The target was the phosphopantetheine-binding protein from Methylotenera, possibly a single domain of it.

Target sequence: MTINEKKIPSVEEVSNALAKMIADKMEIDITTVLPESNLQELGLDSLDTFDIIFSAEDYFKIKVPNDQVKITTLQDVAVLVHQLILSQKS

Starting nanobody (VHH) binder, numbered sequentially along the chain: QVQLVESGGGLVQPGGSLRLSCAASGFTISDYIMSWVRQAPGEGFEWVSSIGENGRTRDGDSAKGRFTTSRDDAKNTLYLQMSNLQPEDTGVYYCATSSIRDGYFQRLSWGQGTQVTVSS

Predicted structure:
Amino acid sequence: MTINEKKIPSVEEVSNALAKMIADKMEIDITTVLPESNLQELGLDSLDTFDIIFSAEDYFKIKVPNDQVKITTLQDVAVLVHQLILSQKS
Amino acid sequence: QVQLVESGGGLVQPGGSLRLSCAASGFTISDYIMSWVRQAPGEGFEWVSSIGENGRTRDGDSAKGRFTTSRDDAKNTLYLQMSNLQPEDTGVYYCATSSIRDGYFQRLSWGQGTQVTVSS
């Protein structure tokens, strides 16, 4: 199954890809990884969370800026990643 | 001043080994997530490995079984021991500092890199 490669993925498509990354890393059922899920409550420690962010940078070919960014929930990360995809297209 | 200086790169034949160092000053590396990342010419950055505050390590897919990340807190230095190097490992290797606190991520510091070239 292919994620839509023609253009910019939606926030929902980004969230689904991130949820798969998290579920694979934590070896949990992807259906338990929801947009409102708190990453620490899913069991990710700091190193796990960093790993997810770097995986997202590689997969989406983006770079998270040096400024402090909020990454409390899956939705926080998905919105951040989506905004970076949009801005780094130019 | 916060500074990260990578060294130990060079030219090596396939199958060879190198040990990279990242000397840190201006901060205590055991307080942060320290990482090795690499970039081949014309490509994006690839995460190689990280070591967390508690000493746990994580390897990227390309590093598993071949590279070992360690930290010498007395010398405030991060290391990457690389073995069985192949041409696809060629690139510039950087060390980087990141923090994750209170639901926030911040990438803090990044070295200038050291070149690793694997070629006959």

All structures and effects described here came from a prediction model rather than from measurement, and may not reflect real binding.

## R56K and F105L

Put simply, R56K in CDR2 and F105L in CDR3 together made the binder stick less tightly in the prediction. R56 had formed salt bridges with target D45 and D48 and rested on L47, whereas lysine kept only D45. The smaller leucine held on to target I53, V69 and I71 but no longer reached F50 or V64. Binder Q106 and R107 also lost hydrogen bonds to the target backbone. Either change could have been responsible, and the starting design remained the baseline.

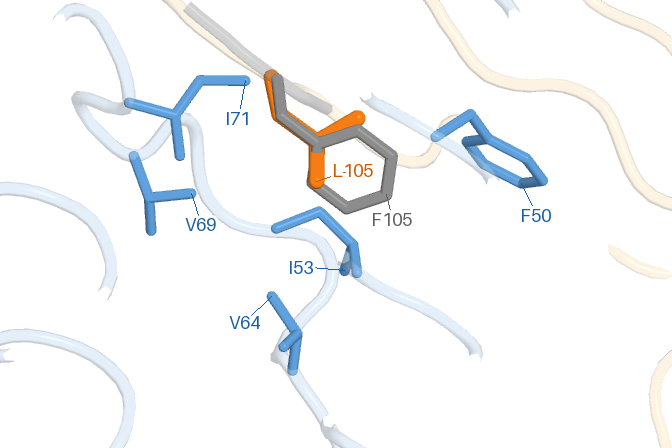
F105L near target F50, I53, V64, V69 and I71, with the old side chain in gray, the new one in orange and target residues in blue. The close-ups each come from a single predicted structure, whose polar contacts are dashed; a bond that most other predictions lack is treated as absent in the text.

## S98T

The next change was S98T in CDR3, and the resulting binder was predicted to be tighter than the baseline. Both serine and threonine lay against target F50, while binder F105 lost its contact with that ring. Threonine's extra methyl group may have fitted the aromatic surface better, although the contacts showed no clear gain. S98T was carried into the baseline.

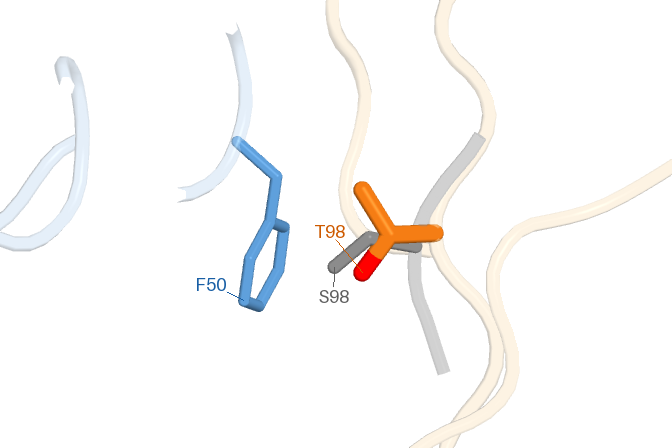
S98T beside target F50.

## I33M and R107V

Predicted affinity with I33M in CDR1 and R107V in CDR3 was badly compromised. Methionine kept the isoleucine's contacts with target S46 and L47 but missed F50. Valine made no stable contact, giving up the arginine's salt bridge with target E57 and its hydrogen bond to the V64 backbone. The binder also shifted on the target, separating its W47 from F54, R56 from D45 and T98 from F50. The variant could not apportion the loss between the changes and was dropped.

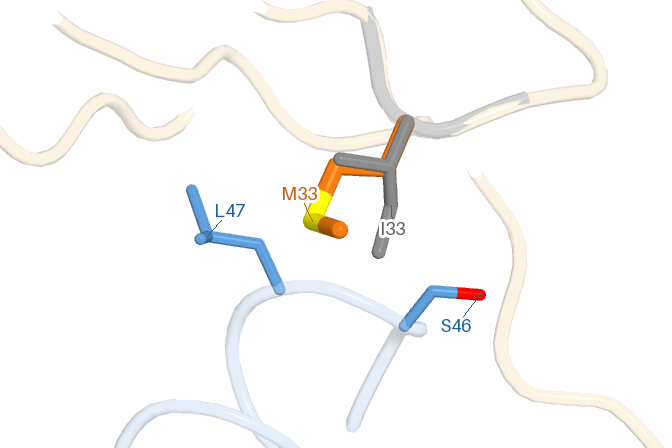
I33M near target S46 and L47, with the old binder overlaid on the new pose.

## Q106N

In short, Q106N in CDR3 was expected to make the binder hold the target far less tightly. Glutamine had hydrogen-bonded to the backbone of target N66 and lain along D67 and Q68. Asparagine retained only Q68. It carries the same amide on a side chain one carbon shorter, so reach probably mattered along this target loop. Q106 stayed.

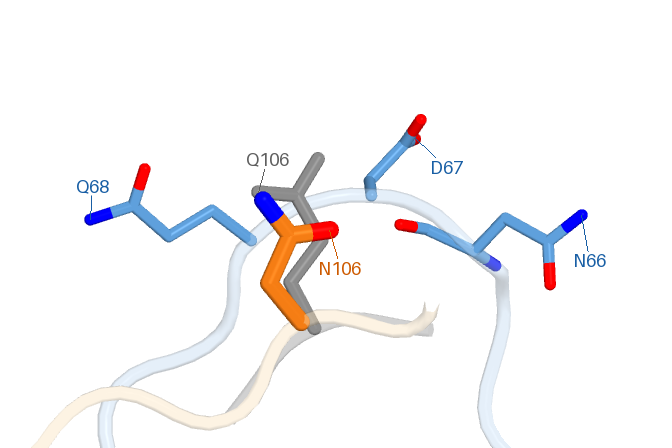
Q106N beside target N66, D67 and Q68.

## S35F and Y104T

This variant combined S35F in CDR1 with Y104T in CDR3, and it was modelled as a much looser binder than the baseline. Phenylalanine packed against target F50, which serine had only grazed. Threonine kept the tyrosine's contacts with target Q68 and V69 but lost K70, and binder Q106 came away from D67. Removing the ring at 104 or crowding position 35 could each explain the result, and neither change was kept.

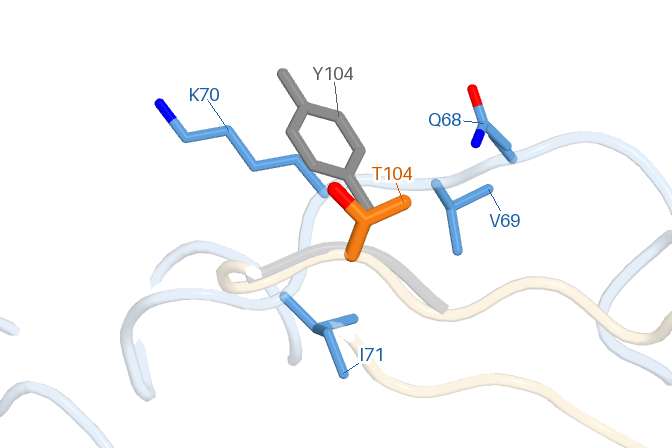
Y104T beside target Q68, V69, K70 and I71.

## R107S

Computed affinity with R107S was reduced. Serine only brushed target N66, leaving behind the arginine's salt bridge with E57 and its hydrogen bond to the V64 backbone. The change also removed a positive charge from near target K63, but any relief from repulsion apparently did not cover those losses. The baseline kept R107.

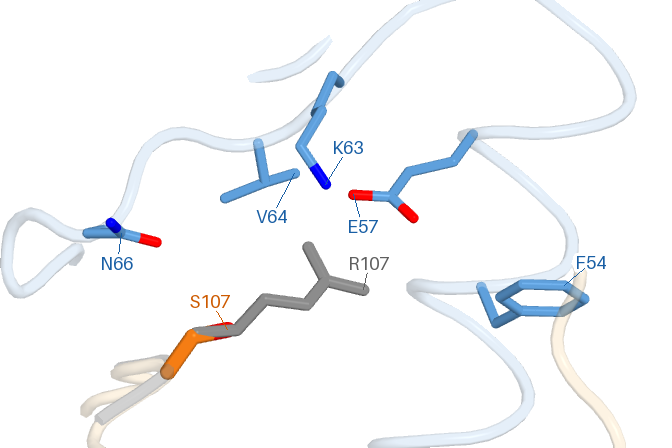
R107S among target F54, E57, K63, V64 and N66.

## G103D

Simply put, G103D in CDR3 made the binder stick much less tightly in the model, which could no longer place it with confidence. Glycine had used its backbone to hydrogen-bond with target I71 and T72. Such a close approach between main chains probably left little room for a side chain, particularly a charged one. The change was discarded.

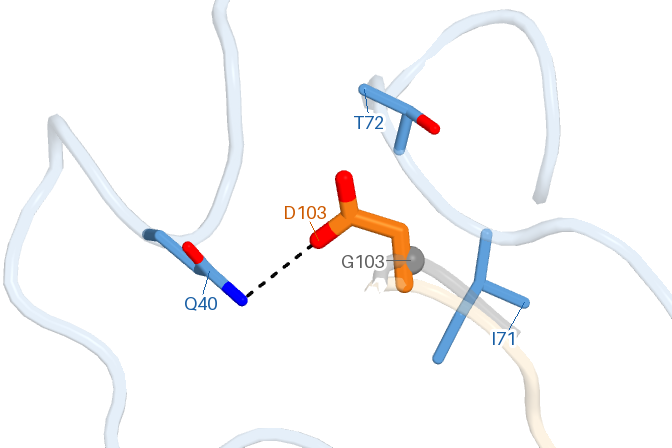
G103D near target Q40, I71 and T72.

## E53N

The change under evaluation was E53N in CDR2, and it gave a looser predicted binder than the baseline. Glutamate had been only in marginal contact with target S46, and asparagine had no consistent partner. So small a difference in contacts did not readily explain the loss. The binder kept E53.

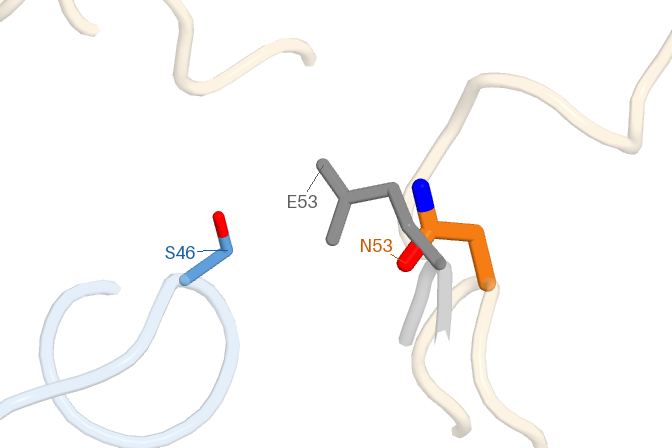
E53N near target S46.

## R107T

For R107T, expected affinity fell sharply. Like serine, threonine barely reached target N66 and replaced neither the E57 salt bridge nor the hydrogen bond to the V64 backbone. This time the neighboring binder Q106 also lost its hydrogen bond to the N66 backbone, which may explain the larger penalty. New contacts from binder E53 to target S46 and from F105 to F50 did not compensate, and the baseline stood.

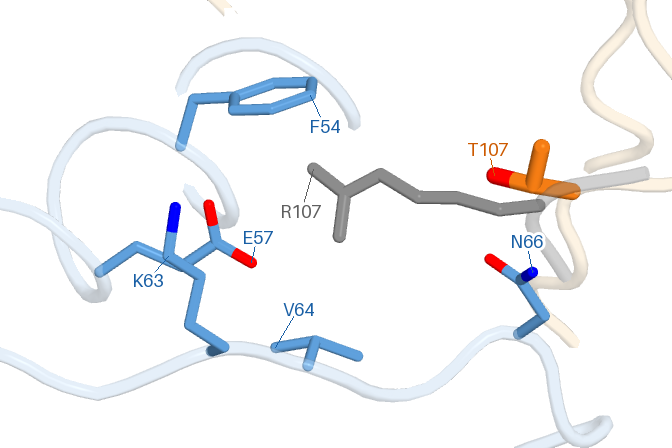
R107T among target F54, E57, K63, V64 and N66.

## T98W and F105Y

In plain terms, T98W and F105Y together were predicted to loosen the binder's grip greatly. Tryptophan still lay on target F50, and tyrosine preserved the phenylalanine's contacts with I53, V64, V69 and I71. Only the contact between binder Q106 and target D67 disappeared, which hardly accounted for the result. Excess bulk at 98 or a polar hydroxyl in the nonpolar site around 105 were possible causes. Neither change was retained.

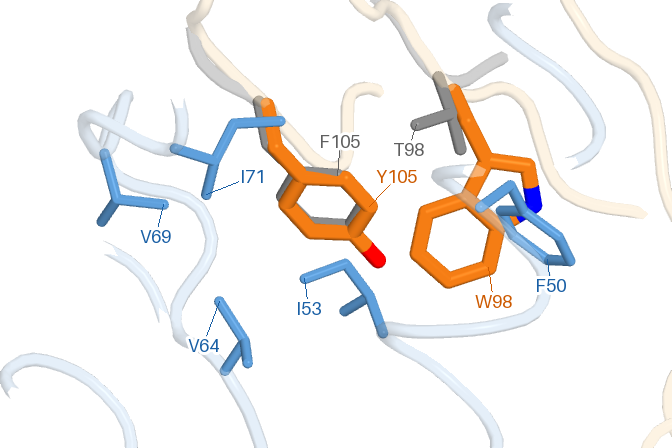
F105Y and T98W with target F50, I53, V64, V69 and I71.

## E53Y

Here the change was E53Y, and the binder was computed to be looser than the baseline. Tyrosine packed against target S46, which glutamate had scarcely touched, so the contacts offered no explanation. Since asparagine had also fared worse, glutamate's charge or hydrogen-bonding ability may have been useful here. E53 remained in the binder.

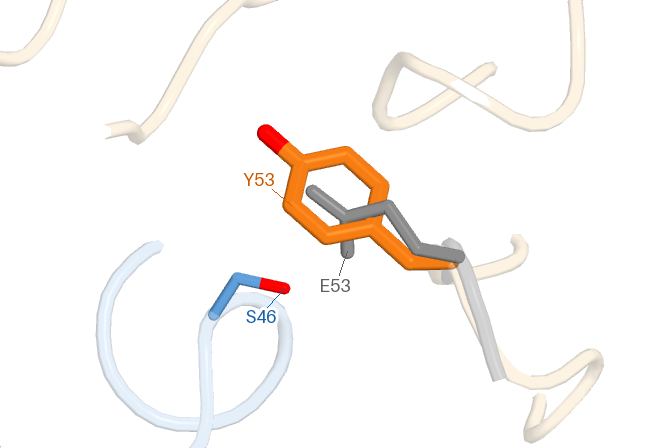
E53Y beside target S46.

## R58K

Predicted affinity with R58K in CDR2 improved. Lysine kept the arginine's salt bridges with target D48 and D51 and its contact with L47, and it also packed against those aspartates. Unlike arginine, it did not sit close to the positively charged target K25. A snugger fit to the acidic patch with less repulsion was a plausible reason for the gain. R58K joined S98T in the baseline.

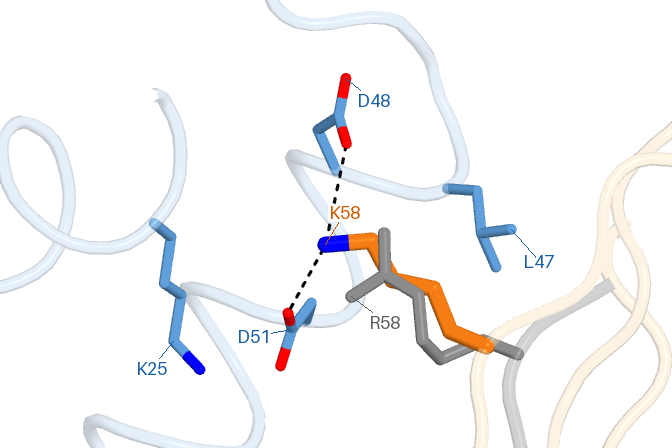
R58K among target K25, L47, D48 and D51.

## Y104F

Put simply, Y104F left the binder sticking about as tightly as before in the prediction. Phenylalanine lay across target Q68, V69 and K70 just as tyrosine had. This suggested that the ring did the work and the hydroxyl added little. With nothing gained, the baseline kept Y104.

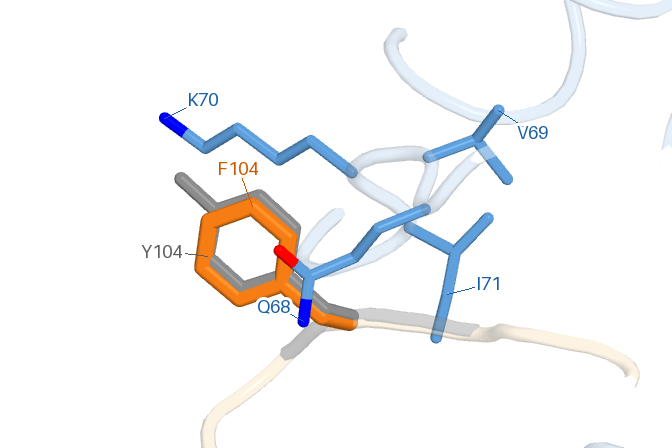
Y104F beside target Q68, V69, K70 and I71.

## I100F

This variant tested I100F in CDR3, and it was expected to be a far looser binder than the baseline. Isoleucine had packed against target S46, T49 and F50, with a backbone hydrogen bond to S46. Phenylalanine lost that bond and the F50 contact, reaching I71 instead. Nearby, binder G103 lost its hydrogen bonding to target T72, and Y104 left V69. The larger ring seemed to have pushed the loop out of position, and it was not adopted.

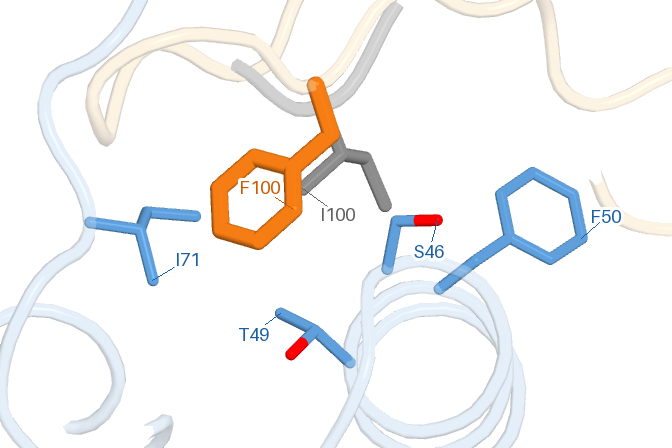
I100F among target S46, T49, F50 and I71.

## T57W and F105I

Modelled affinity with T57W in CDR2 and F105I was severely compromised. Tryptophan only skimmed target L47, as threonine had. Isoleucine kept the backbone hydrogen bond with target V69 and the packing on I53, V69 and I71, but it fell short of V64. Binder Q106 also lost its hold on target N66 and D67. The resemblance to the F105L variant hinted that smaller side chains underfilled this site, although neither was tested alone. The baseline was unchanged.

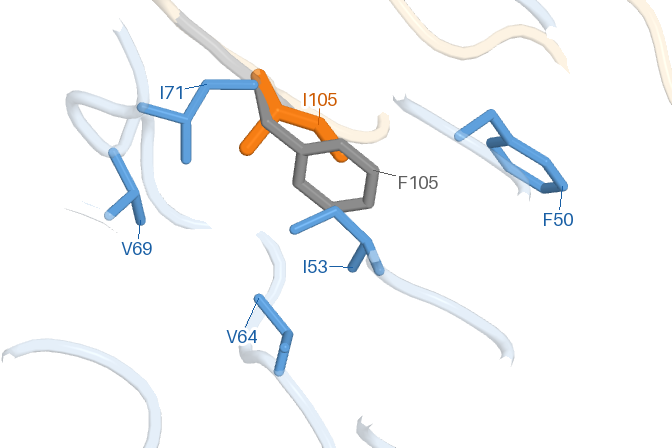
F105I among target F50, I53, V64, V69 and I71.

## G103A

In short, G103A made the binder's predicted hold on the target much weaker. Alanine kept the backbone hydrogen bond with target I71, but it merely packed against T72, where glycine had hydrogen-bonded. Together with G103D, this suggested that even a methyl group was too much, either for the available space or for the shape of the loop. Glycine was kept.

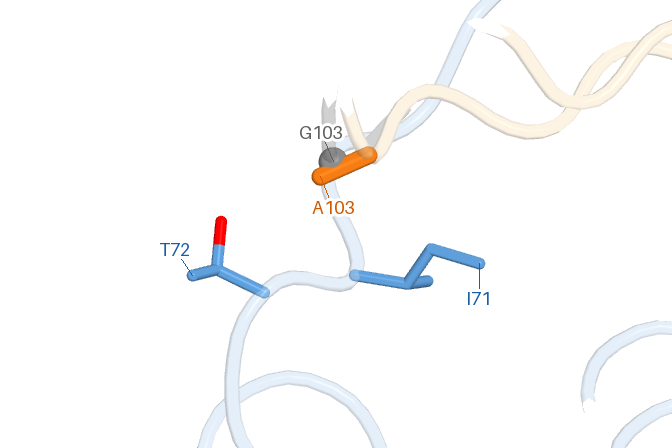
G103A beside target I71 and T72.

## F105G

The change evaluated was F105G, which gave a much looser computed binder than the baseline, with no reliable placement on the target. Phenylalanine had sat among target I53, V64, V69 and I71 while its backbone hydrogen-bonded to V69. Glycine offered nothing to fill that hydrophobic site and probably made the loop more flexible. This single change pointed to F105 as an anchor, and it was not carried forward.

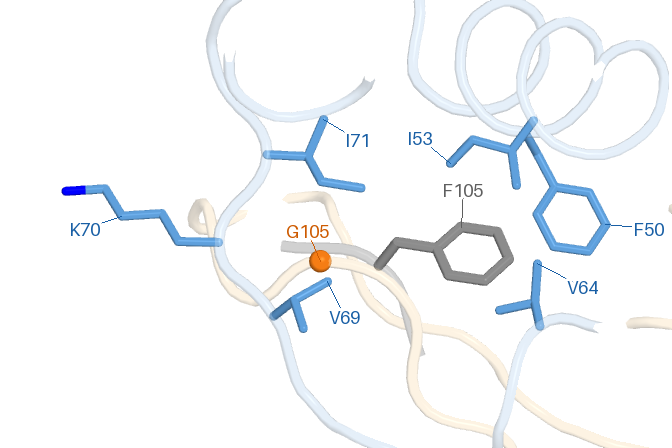
F105G among target F50, I53, V64, V69, K70 and I71.

## R107V

With R107V on its own, predicted affinity dropped steeply. Valine packed against target N66 but could not bond to E57 or the V64 backbone. As with threonine, binder Q106 lost its hydrogen bond to the N66 backbone, so side chains branched next to the main chain may have disturbed this stretch. R107V could therefore have been enough to explain the earlier loss alongside I33M. Arginine stayed.

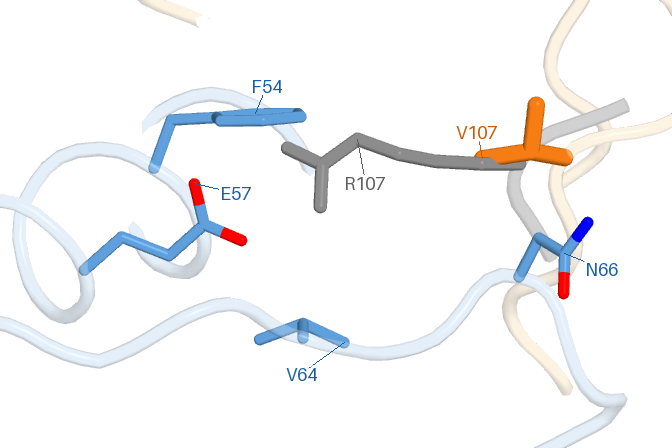
R107V among target F54, E57, V64 and N66.

## I33V and G52N

Simply put, I33V in CDR1 and G52N in CDR2 together were predicted to make the binder stick more tightly. Valine kept target S46 and F50 but gave up L47. Asparagine packed against L47, which glycine had hardly reached, and hydrogen-bonded to S46. Binder E53 also gained a hydrogen bond to target S46, and S35 settled against F50. The smaller valine may have made room for asparagine, but their contributions could not be separated. Both entered the baseline.

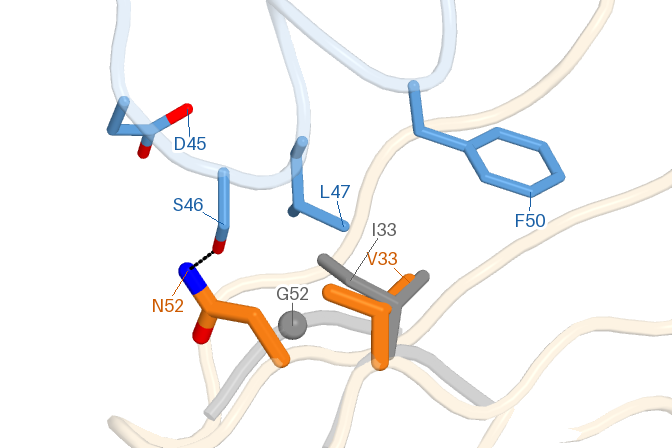
I33V and G52N with target D45, S46, L47 and F50.

## What the predictions favored

The best design carried I33V, G52N, R58K and S98T. It was predicted to bind far more tightly than the starting nanobody, with a confidently modelled interface.

Final sequence: QVQLVESGGGLVQPGGSLRLSCAASGFTISDYVMSWVRQAPGEGFEWVSSINENGRTKDGDSAKGRFTTSRDDAKNTLYLQMSNLQPEDTGVYYCATTSIRDGYFQRLSWGQGTQVTVSS

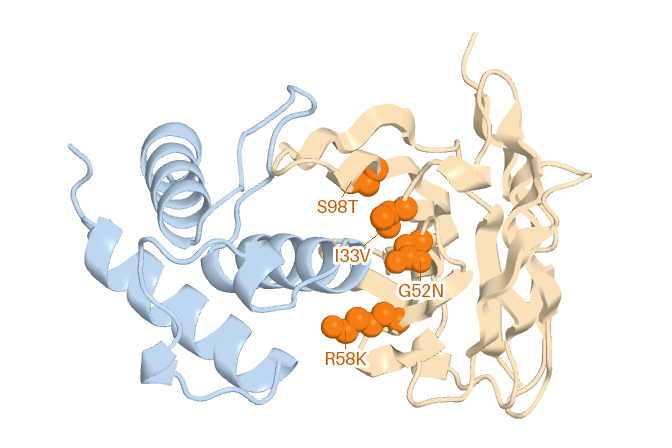
The final complex, with the target in pale blue, the binder in pale orange and the side chains that differ from the start as orange spheres.

The predictions favored a CDR3 that lay closely along the target's loop from V64 to T72. That meant glycine at 103 for backbone hydrogen bonding with I71 and T72, an aromatic ring at 104 over Q68 to K70, and phenylalanine at 105 among I53, V64, V69 and I71. Long polar side chains completed the stretch, with Q106 reaching the target's N66 backbone and R107 pairing with E57.

Around target F50, the model preferred modestly sized side chains at binder V33, T98 and I100, while framework V37 and W47 covered target F54. The acidic patch of target D45, D48 and D51 was met by positive charge from binder R56 and K58, with lysine preferred at 58, near target K25. Binder N52 and E53 supplied hydrogen bonds to target S46.

The predictions argued against adding a side chain at 103, removing the one at 105, shortening 106 or 107, placing an aromatic ring at 100, or exchanging the binder's E53 for asparagine or tyrosine. Bulky residues at 35, 57 and 98 also appeared in much weaker predicted binders, though only alongside other changes.